# A two-helix minibinder against 4-hydroxybenzoyl-CoA reductase subunit gamma

Let's begin with an aspartate, set in a loop rich in glycine and cysteine. It belongs to our target, the gamma subunit of bacterial 4-hydroxybenzoyl-CoA reductase, and a 72-residue minibinder lays two helices across the surrounding surface.

Here is the target: MKQLISLDINGRVYDLAVSPRDLLADVIRRKVGLTGTKKGCGMGDCGACTVLVEGKPVLSCITLAITCNGKKITTVEGLALPNGELNPLQAAFVNHGAIQCGFCTPGMLMSATGLLNRNPKPSIYDIKHEMSGNICRCTGFKRIIEAIEVASETGVK

And here is the starting binder: GEEEEEEEERRRRKMEEYFRAKREIRRRYLRRTEELAEMLEQGGDLEEAVRIQEEINERMKERDFEAFQKLQ

Co-folded model of the target and the binder:
């Protein structure tokens, strides 16, 4: 039933025993201990569980961990600069009021990071397309979109 | 004012409709994910499961965007 897989999470390789039903979010949170990835709805509805798998945003709470064997995963813990300072995207979220309760923020940051890595100067349409999988009842999309725009101008330059 | 409160309630209701639409999308893809796990428990091909998982993720993202556009 259980199989041994390897996940490269934020640059560190973890060898983990998983079953076919183990969900990536649970593996990251419970087996690896990285709790920055949040499980809001547990159904992929809110996007709070978003992580990057090979640079692409994935809803970790409805993704089977076994299908990620051998892949690079980035979680919100992997965004911090070496000294613990906020990166430009994180700073933009703080400075533009895109954080309220903070629960949805890790998933939003992951989706936005994936977008900016592929498209450093996204249009408003590109931002809306990327962020449509993430819901924040507290903050609202407007401020989040503004923060991403600012980060694209600041962090690239 | 009363107009600002009515506009805020309208936005709230539209957001609730959007959340409801996303939940329906999720029920379909959660079933597919469960079927994928069952396939693997029965000795199914892992490489095929990887492809199916990636398809699920991509389709779900497009359906989310379609629902979001209707909110606009």
């Amino acid at each position: 039933m259980k199989q041994l897989i390897s996940l490269d999470i934020n640059g560190r390789v973890y060898d983990l025993a998983v079953s076919p039903r183990d969900l990536l979010a649970d593996v990251i949170r419970r087996k690896v201990g990285l709790t920055g990835t949040k499980k809001g709805c547990g159904m992929g509805d809110c996007g709070a569980c978003t992580v990057l798998v090979e640079g692409k945003p994935v809803l970790s709470c409805i993704t089977l961990a076994i299908t990620c064997n051998g892949k690079k995963i980035t979680t919100v813990e992997g965004l911090a600069l070496p000294n613990g300072e906020l990166n430009p995207l994180q700073a933009a979220f703080v400075n533009h009021g895109a954080i309220q309760c903070g629960f949805c923020t890790p998933g939003m940051l992951m989706s936005a990071t994936g977008l900016l890595n592929r498209n450093p100067k996204p249009s408003i349409y590109d931002i809306k397309h990327e962020m449509s999988g993430n819901i924040c009842r507290c903050t609202g999309f407007k401020r989040i979109i503004e923060a991403i725009e600012v980060a694209s101008e600041t962090g690239v330059k | 004012g009363e107009e600002e409160e009515e506009e805020e309630e309208r936005r709230r209701r539209k957001m609730e409709e959007y959340f409801r639409a996303k939940r329906e999308i999720r029920r379909r893809y959660l079933r597919r994910t469960e079927e994928l796990a069952e396939m693997l428990e029965q000795g199914g091909d892992l490489e095929e499961a990887v492809r199916i998982q990636e398809e699920i993720n991509e389709r779900m993202k497009e359906r989310d965007f379609e629902a979001f556009q209707k909110l606009q």

Every structure and every change in binding we discuss is a prediction, not a measurement. Each mutant makes one edit to the running best and is compared with it.

## The binder's tip and the target's helical face

We start with E4P, which ranks about level with the starting design. Position 4 lies at the beginning of the binder's first helix, where neither glutamate nor proline keeps any contact with the target.

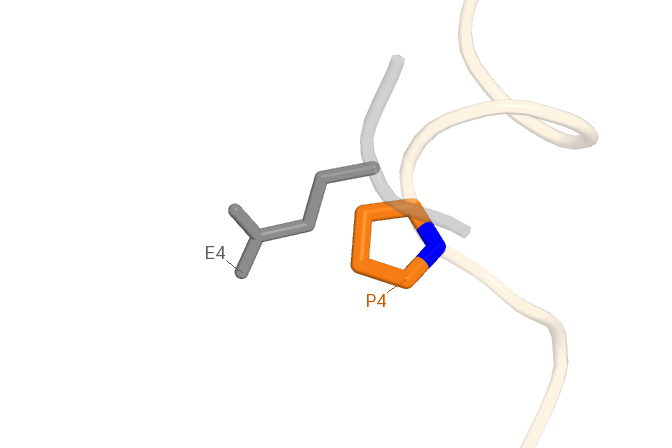
E4P, with no target residue near enough to draw; close-ups show the old side chain gray, the new one orange and target residues blue. Each close-up shows one of several predicted models, with close polar atoms joined by dashes; some don't hold up in repeat predictions, and the text doesn't count them.

F65K, in the second helix, is neither favored nor disfavored by the calculation. The phenylalanine lies against the target's Tyr125, Lys128, His129 and Ser132. Lysine keeps only His129 and approaches the like-charged Arg118, but forms a salt bridge with Glu130, which may offset the lost packing.

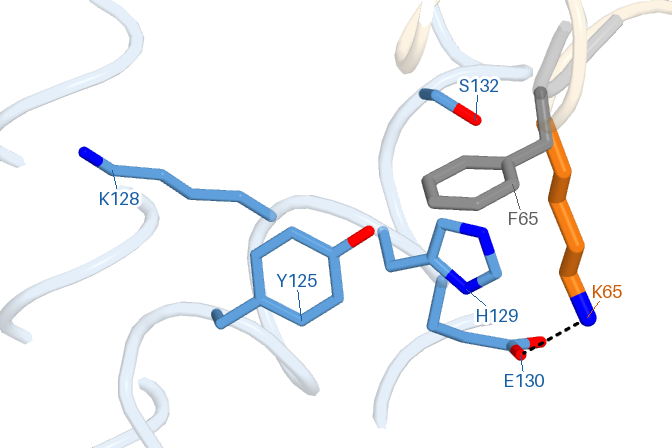
F65K beside target Tyr125, Lys128, His129, Glu130 and Ser132.

## The edge around target Pro20 and Arg21

The E41K mutant ranks lower. Near the end of the first helix, glutamate packs against the target's Pro20 and Arg21 and pairs with the arginine's charge. Lysine still touches Pro20, but probably turns that attraction into repulsion.

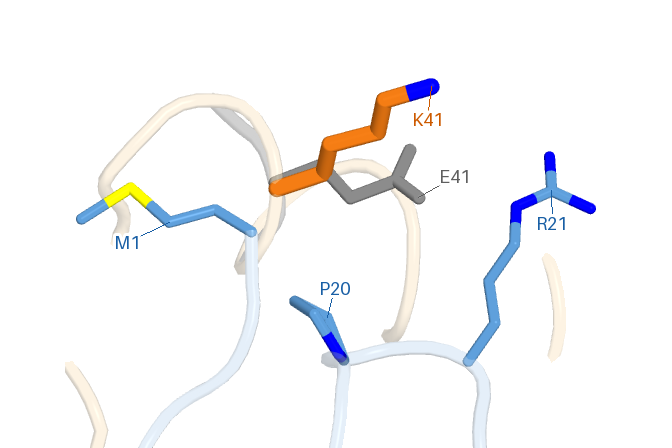
E41K with target Pro20 and Arg21.

One turn back, E38L leaves the ranking essentially unchanged. This glutamate also forms a salt bridge with target Arg21, which leucine merely grazes. With binder Glu41 still in place, the bridge seems dispensable.

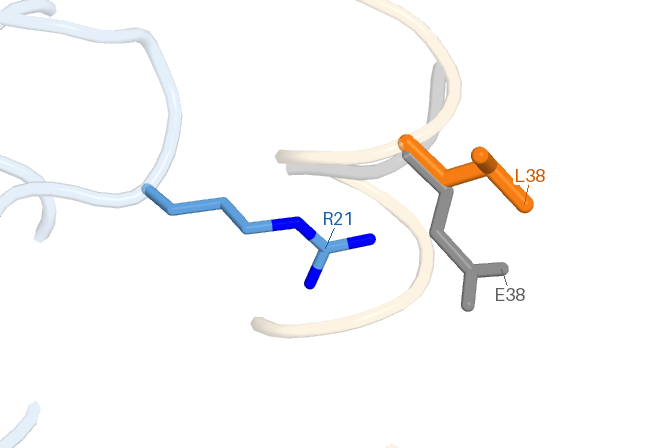
E38L next to target Arg21.

L40P is strongly disfavored by the calculation. Leucine rests on the target's Pro20, whereas the new proline makes no lasting contact. Proline also lacks the backbone NH a helix needs, so distortion may explain why binder Lys22 and Glu41 lose contacts too.

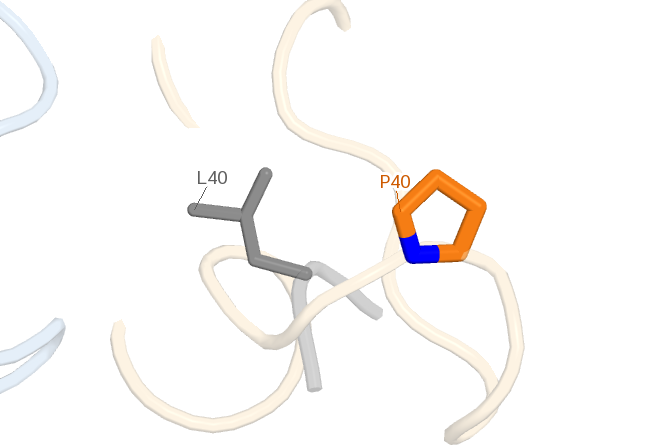
L40P, with the old binder overlaid on the new pose and no target residue near enough to draw.

## Along the first helix, from target Ile135 to Arg21

Y18F is more likely to bind, by the model, and becomes the running best. Tyrosine hydrogen-bonds to the backbone of target Ser132; without the hydroxyl, the ring packs against Ile135 instead. Binder Phe68 also reaches Ile135, and binder Glu16 gains a salt bridge to target Arg137. A hydrogen bond, it seems, can be worth less than well-placed nonpolar packing.

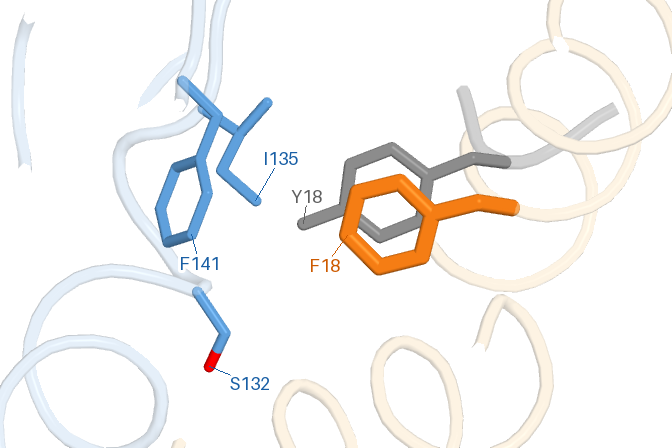
Y18F among target Ser132, Ile135 and Phe141.

The L36F mutant ranks far lower. Both side chains touch target Leu64, so the ring finds no new partner, while the contacts just gained by binder Glu16, Phe18 and Phe68 disappear. Perhaps the extra bulk shifts the whole binder.

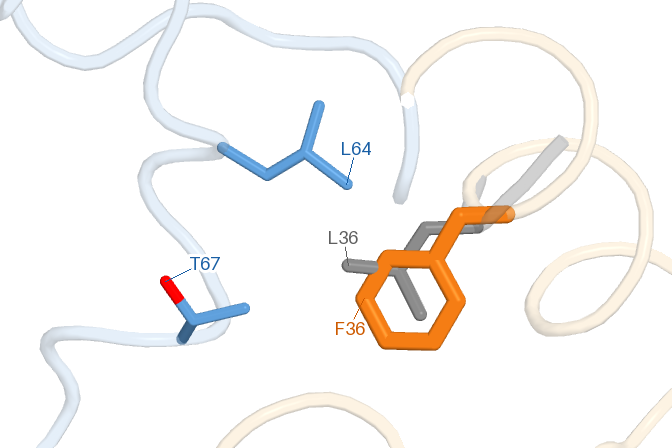
L36F with target Leu64 and Thr67.

With E38D, the ranking hardly moves. The shorter aspartate keeps the salt bridge to target Arg21, although the leucine mutant already suggests that little depends on it.

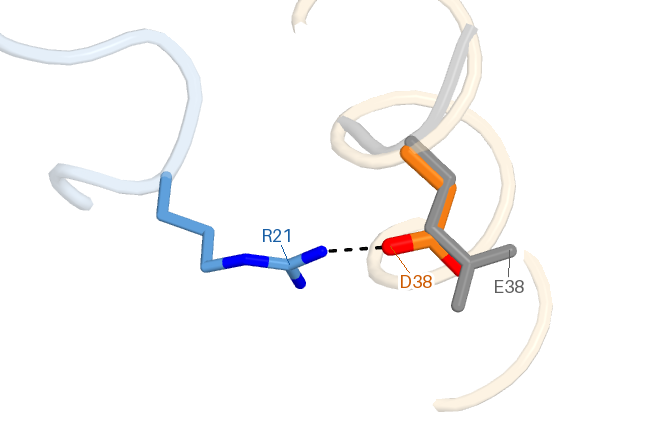
E38D facing target Arg21.

## Nonpolar contacts on both helices

The calculation disfavors F68M. Late in the second helix, phenylalanine touches the target's Lys128, Ser132, Ile135 and Phe141. Methionine loses Ile135, as does binder Phe18, suggesting that the rigid ring supports this cluster better than a flexible chain.

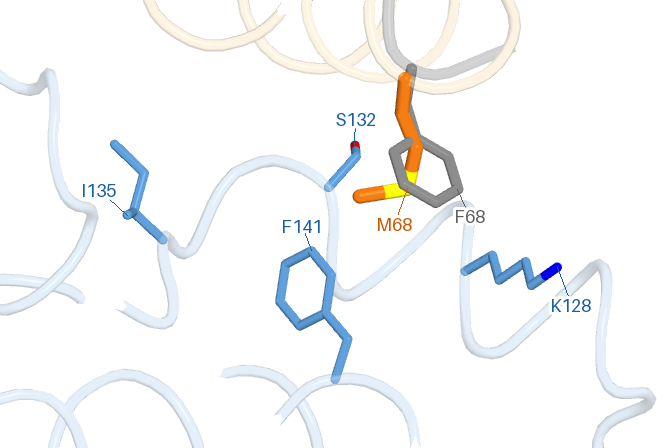
F68M among target Lys128, Ser132, Ile135 and Phe141.

L30F ranks higher, and we carry it forward alongside Y18F. In the middle of the first helix, leucine touches target Met43 and Ile62; phenylalanine keeps only Ile62. The benefit may lie in how the helix settles: binder Phe19 now packs against target Asp45, Arg26 reaches target Leu59, and Lys22 hydrogen-bonds to the target's Ile135 backbone. Binder Glu38 gives up its salt bridge.

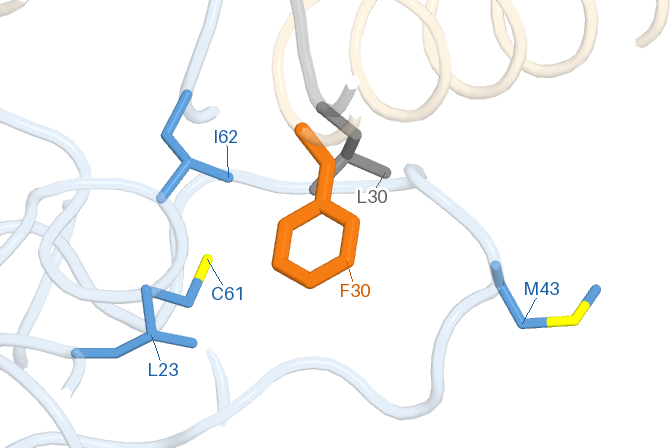
L30F with target Leu23, Met43, Cys61 and Ile62.

By the model, F65V is much less likely to bind. Valine retains target His129 but loses Tyr125, Lys128 and the backbone hydrogen bond to Ser132. Unlike lysine, it offers no salt bridge in exchange, and the binder's first helix loses contacts as well.

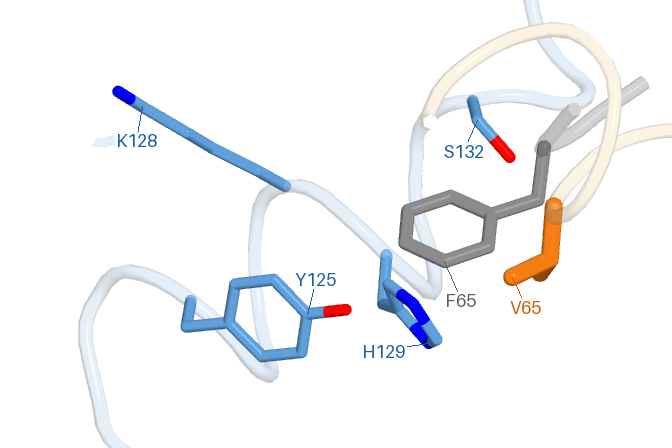
F65V with target Tyr125, Lys128, His129 and Ser132.

## Polar contacts across the interface

Q53M ranks about the same as the running best. In the second helix, glutamine hydrogen-bonds to the backbone of target Ile62 and Leu64. Methionine cannot, but it packs against Thr63, Leu64 and Thr67, while binder Asn57 picks up hydrogen bonds to target Leu59 and Thr63. The trade appears even.

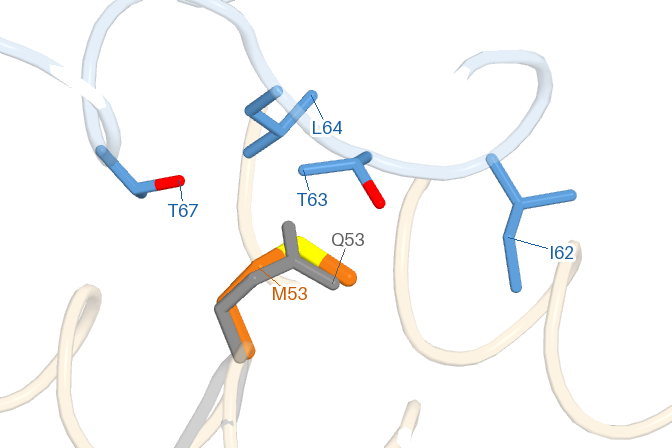
Q53M beside target Ile62, Thr63, Leu64 and Thr67.

K22R, in the first helix, is heavily disfavored by the calculation. Lysine hydrogen-bonds to the target backbone at Asp45, our opening aspartate, and at Gly133 and Ile135. Arginine keeps the Asp45 bond and adds a salt bridge there, but swaps the others for Ser132, while binder Phe18 and Phe19 lose packing. The charge is the same, so the broad guanidinium probably fits less well than the compact amino group.

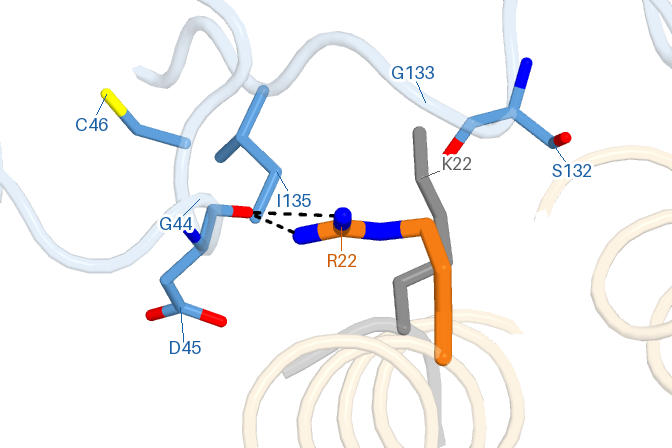
K22R, with the old binder overlaid on the new pose, among target Gly44, Asp45, Cys46, Ser132, Gly133 and Ile135.

The calculation is indifferent to E54I. Glutamate, in the second helix, forms a salt bridge with target Lys71, which isoleucine scarcely reaches. Water may compete for this pair, leaving little to lose.

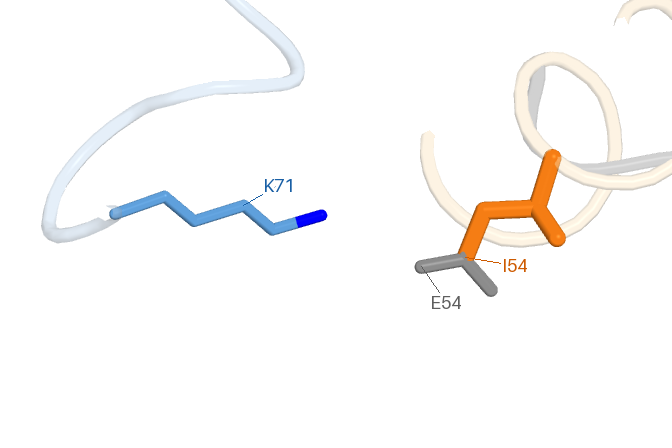
E54I next to target Lys71.

E38D returns, now alongside Phe30 in the binder, and ranks about level. Glutamate only brushes target Arg21 here, and aspartate restores the salt bridge to no clear benefit.

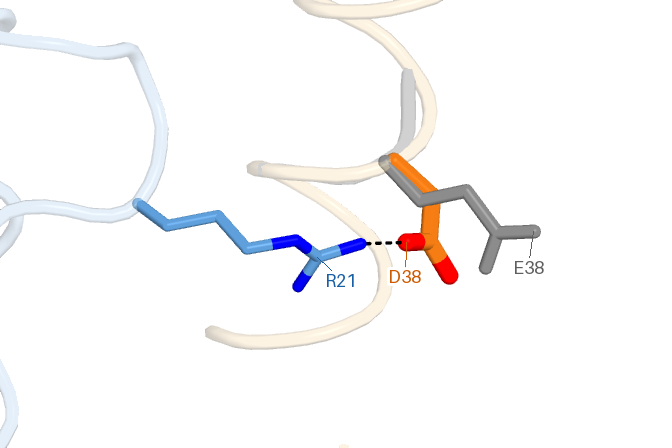
E38D with target Arg21.

## The target's Tyr125 and Leu64 patches

F65Y falls far lower in the ranking. Tyrosine still packs against target Tyr125 and His129, and even hydrogen-bonds to Tyr125, but it loses Lys128 and the backbone bond to Ser132. Accommodating the hydroxyl may displace the binder, since its Phe18 and Phe19 also lose contacts.

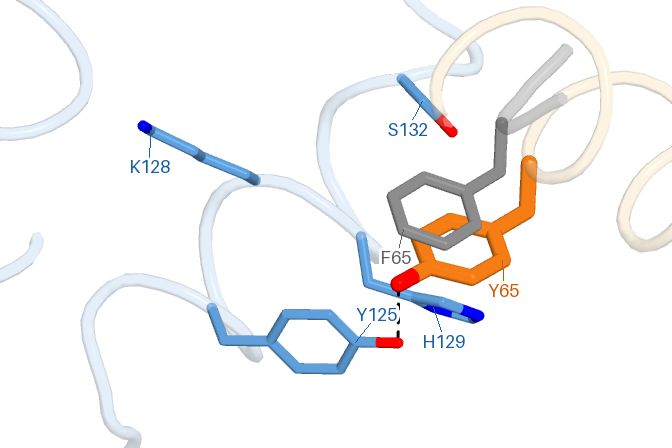
F65Y among target Tyr125, Lys128, His129 and Ser132.

The A37M mutant is far less likely to bind, by the model. Alanine sits against the target's Arg21 and Leu64, and methionine adds Leu23. Yet further along the first helix, Phe19 leaves target Asp45 and Cys136, and Lys22 loses its bond to target Gly133. The longer side chain plausibly acts as a wedge.

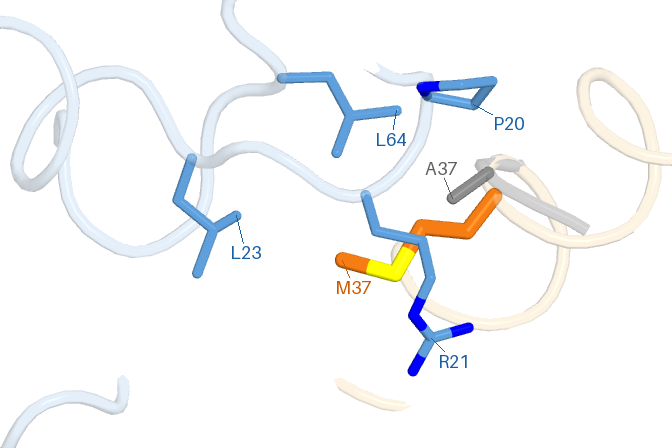
A37M with target Pro20, Arg21, Leu23 and Leu64.

F65M ranks much lower. Of the phenylalanine's target partners, methionine keeps only His129, and binder Glu16, Phe18 and Phe19 lose contacts too. Being nonpolar is apparently insufficient here. Lysine's milder result may reflect its salt bridge, or the earlier design in which it appears.

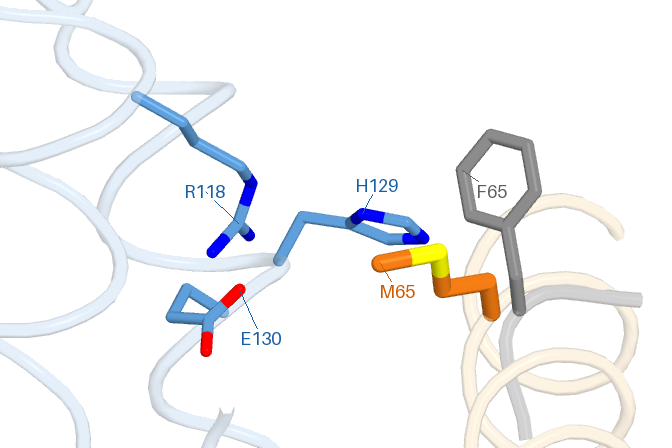
F65M, with the old binder overlaid on the new pose, near target Arg118, His129 and Glu130.

## What this target wants

The best design overall carries Y18F and L30F. It ranks far higher than the start, and its interface is predicted with confidence.

Its sequence is: GEEEEEEEERRRRKMEEFFRAKREIRRRYFRRTEELAEMLEQGGDLEEAVRIQEEINERMKERDFEAFQKLQ

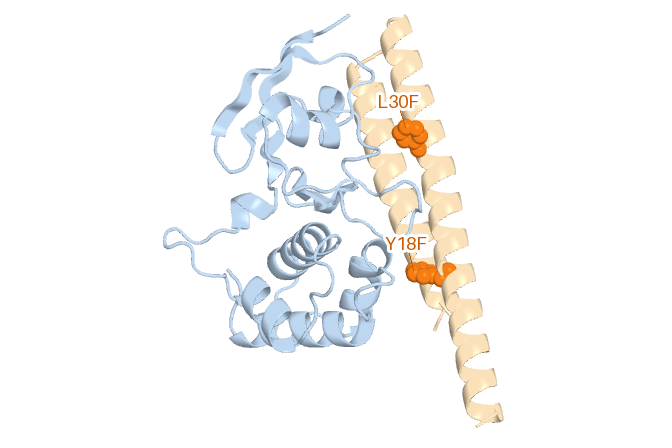
The final complex, with the target pale blue, the binder pale orange and side chains that differ from the start as orange spheres.

The predictions favor phenylalanine at binder positions 18 and 68, around target Ile135, at 30, against target Ile62, and at 65, across target Tyr125, Lys128 and His129. They favor lysine at 22, bonding to the target backbone between Asp45 and the Gly133 to Ile135 stretch. Toward the end of the first helix, they prefer leucine at 36 and 40, a small alanine at 37, and glutamate at 41 facing target Arg21. Binder positions 4, 38, 53 and 54 tolerate the edits we see.

They advise against hydroxyls on the binder's rings at 18 and 65, valine or methionine at 65, methionine at 68, extra bulk at 22, 36 or 37, proline at 40, and positive charge at 41. On this surface, the model seems to favor a close fit along both helices over any single added contact.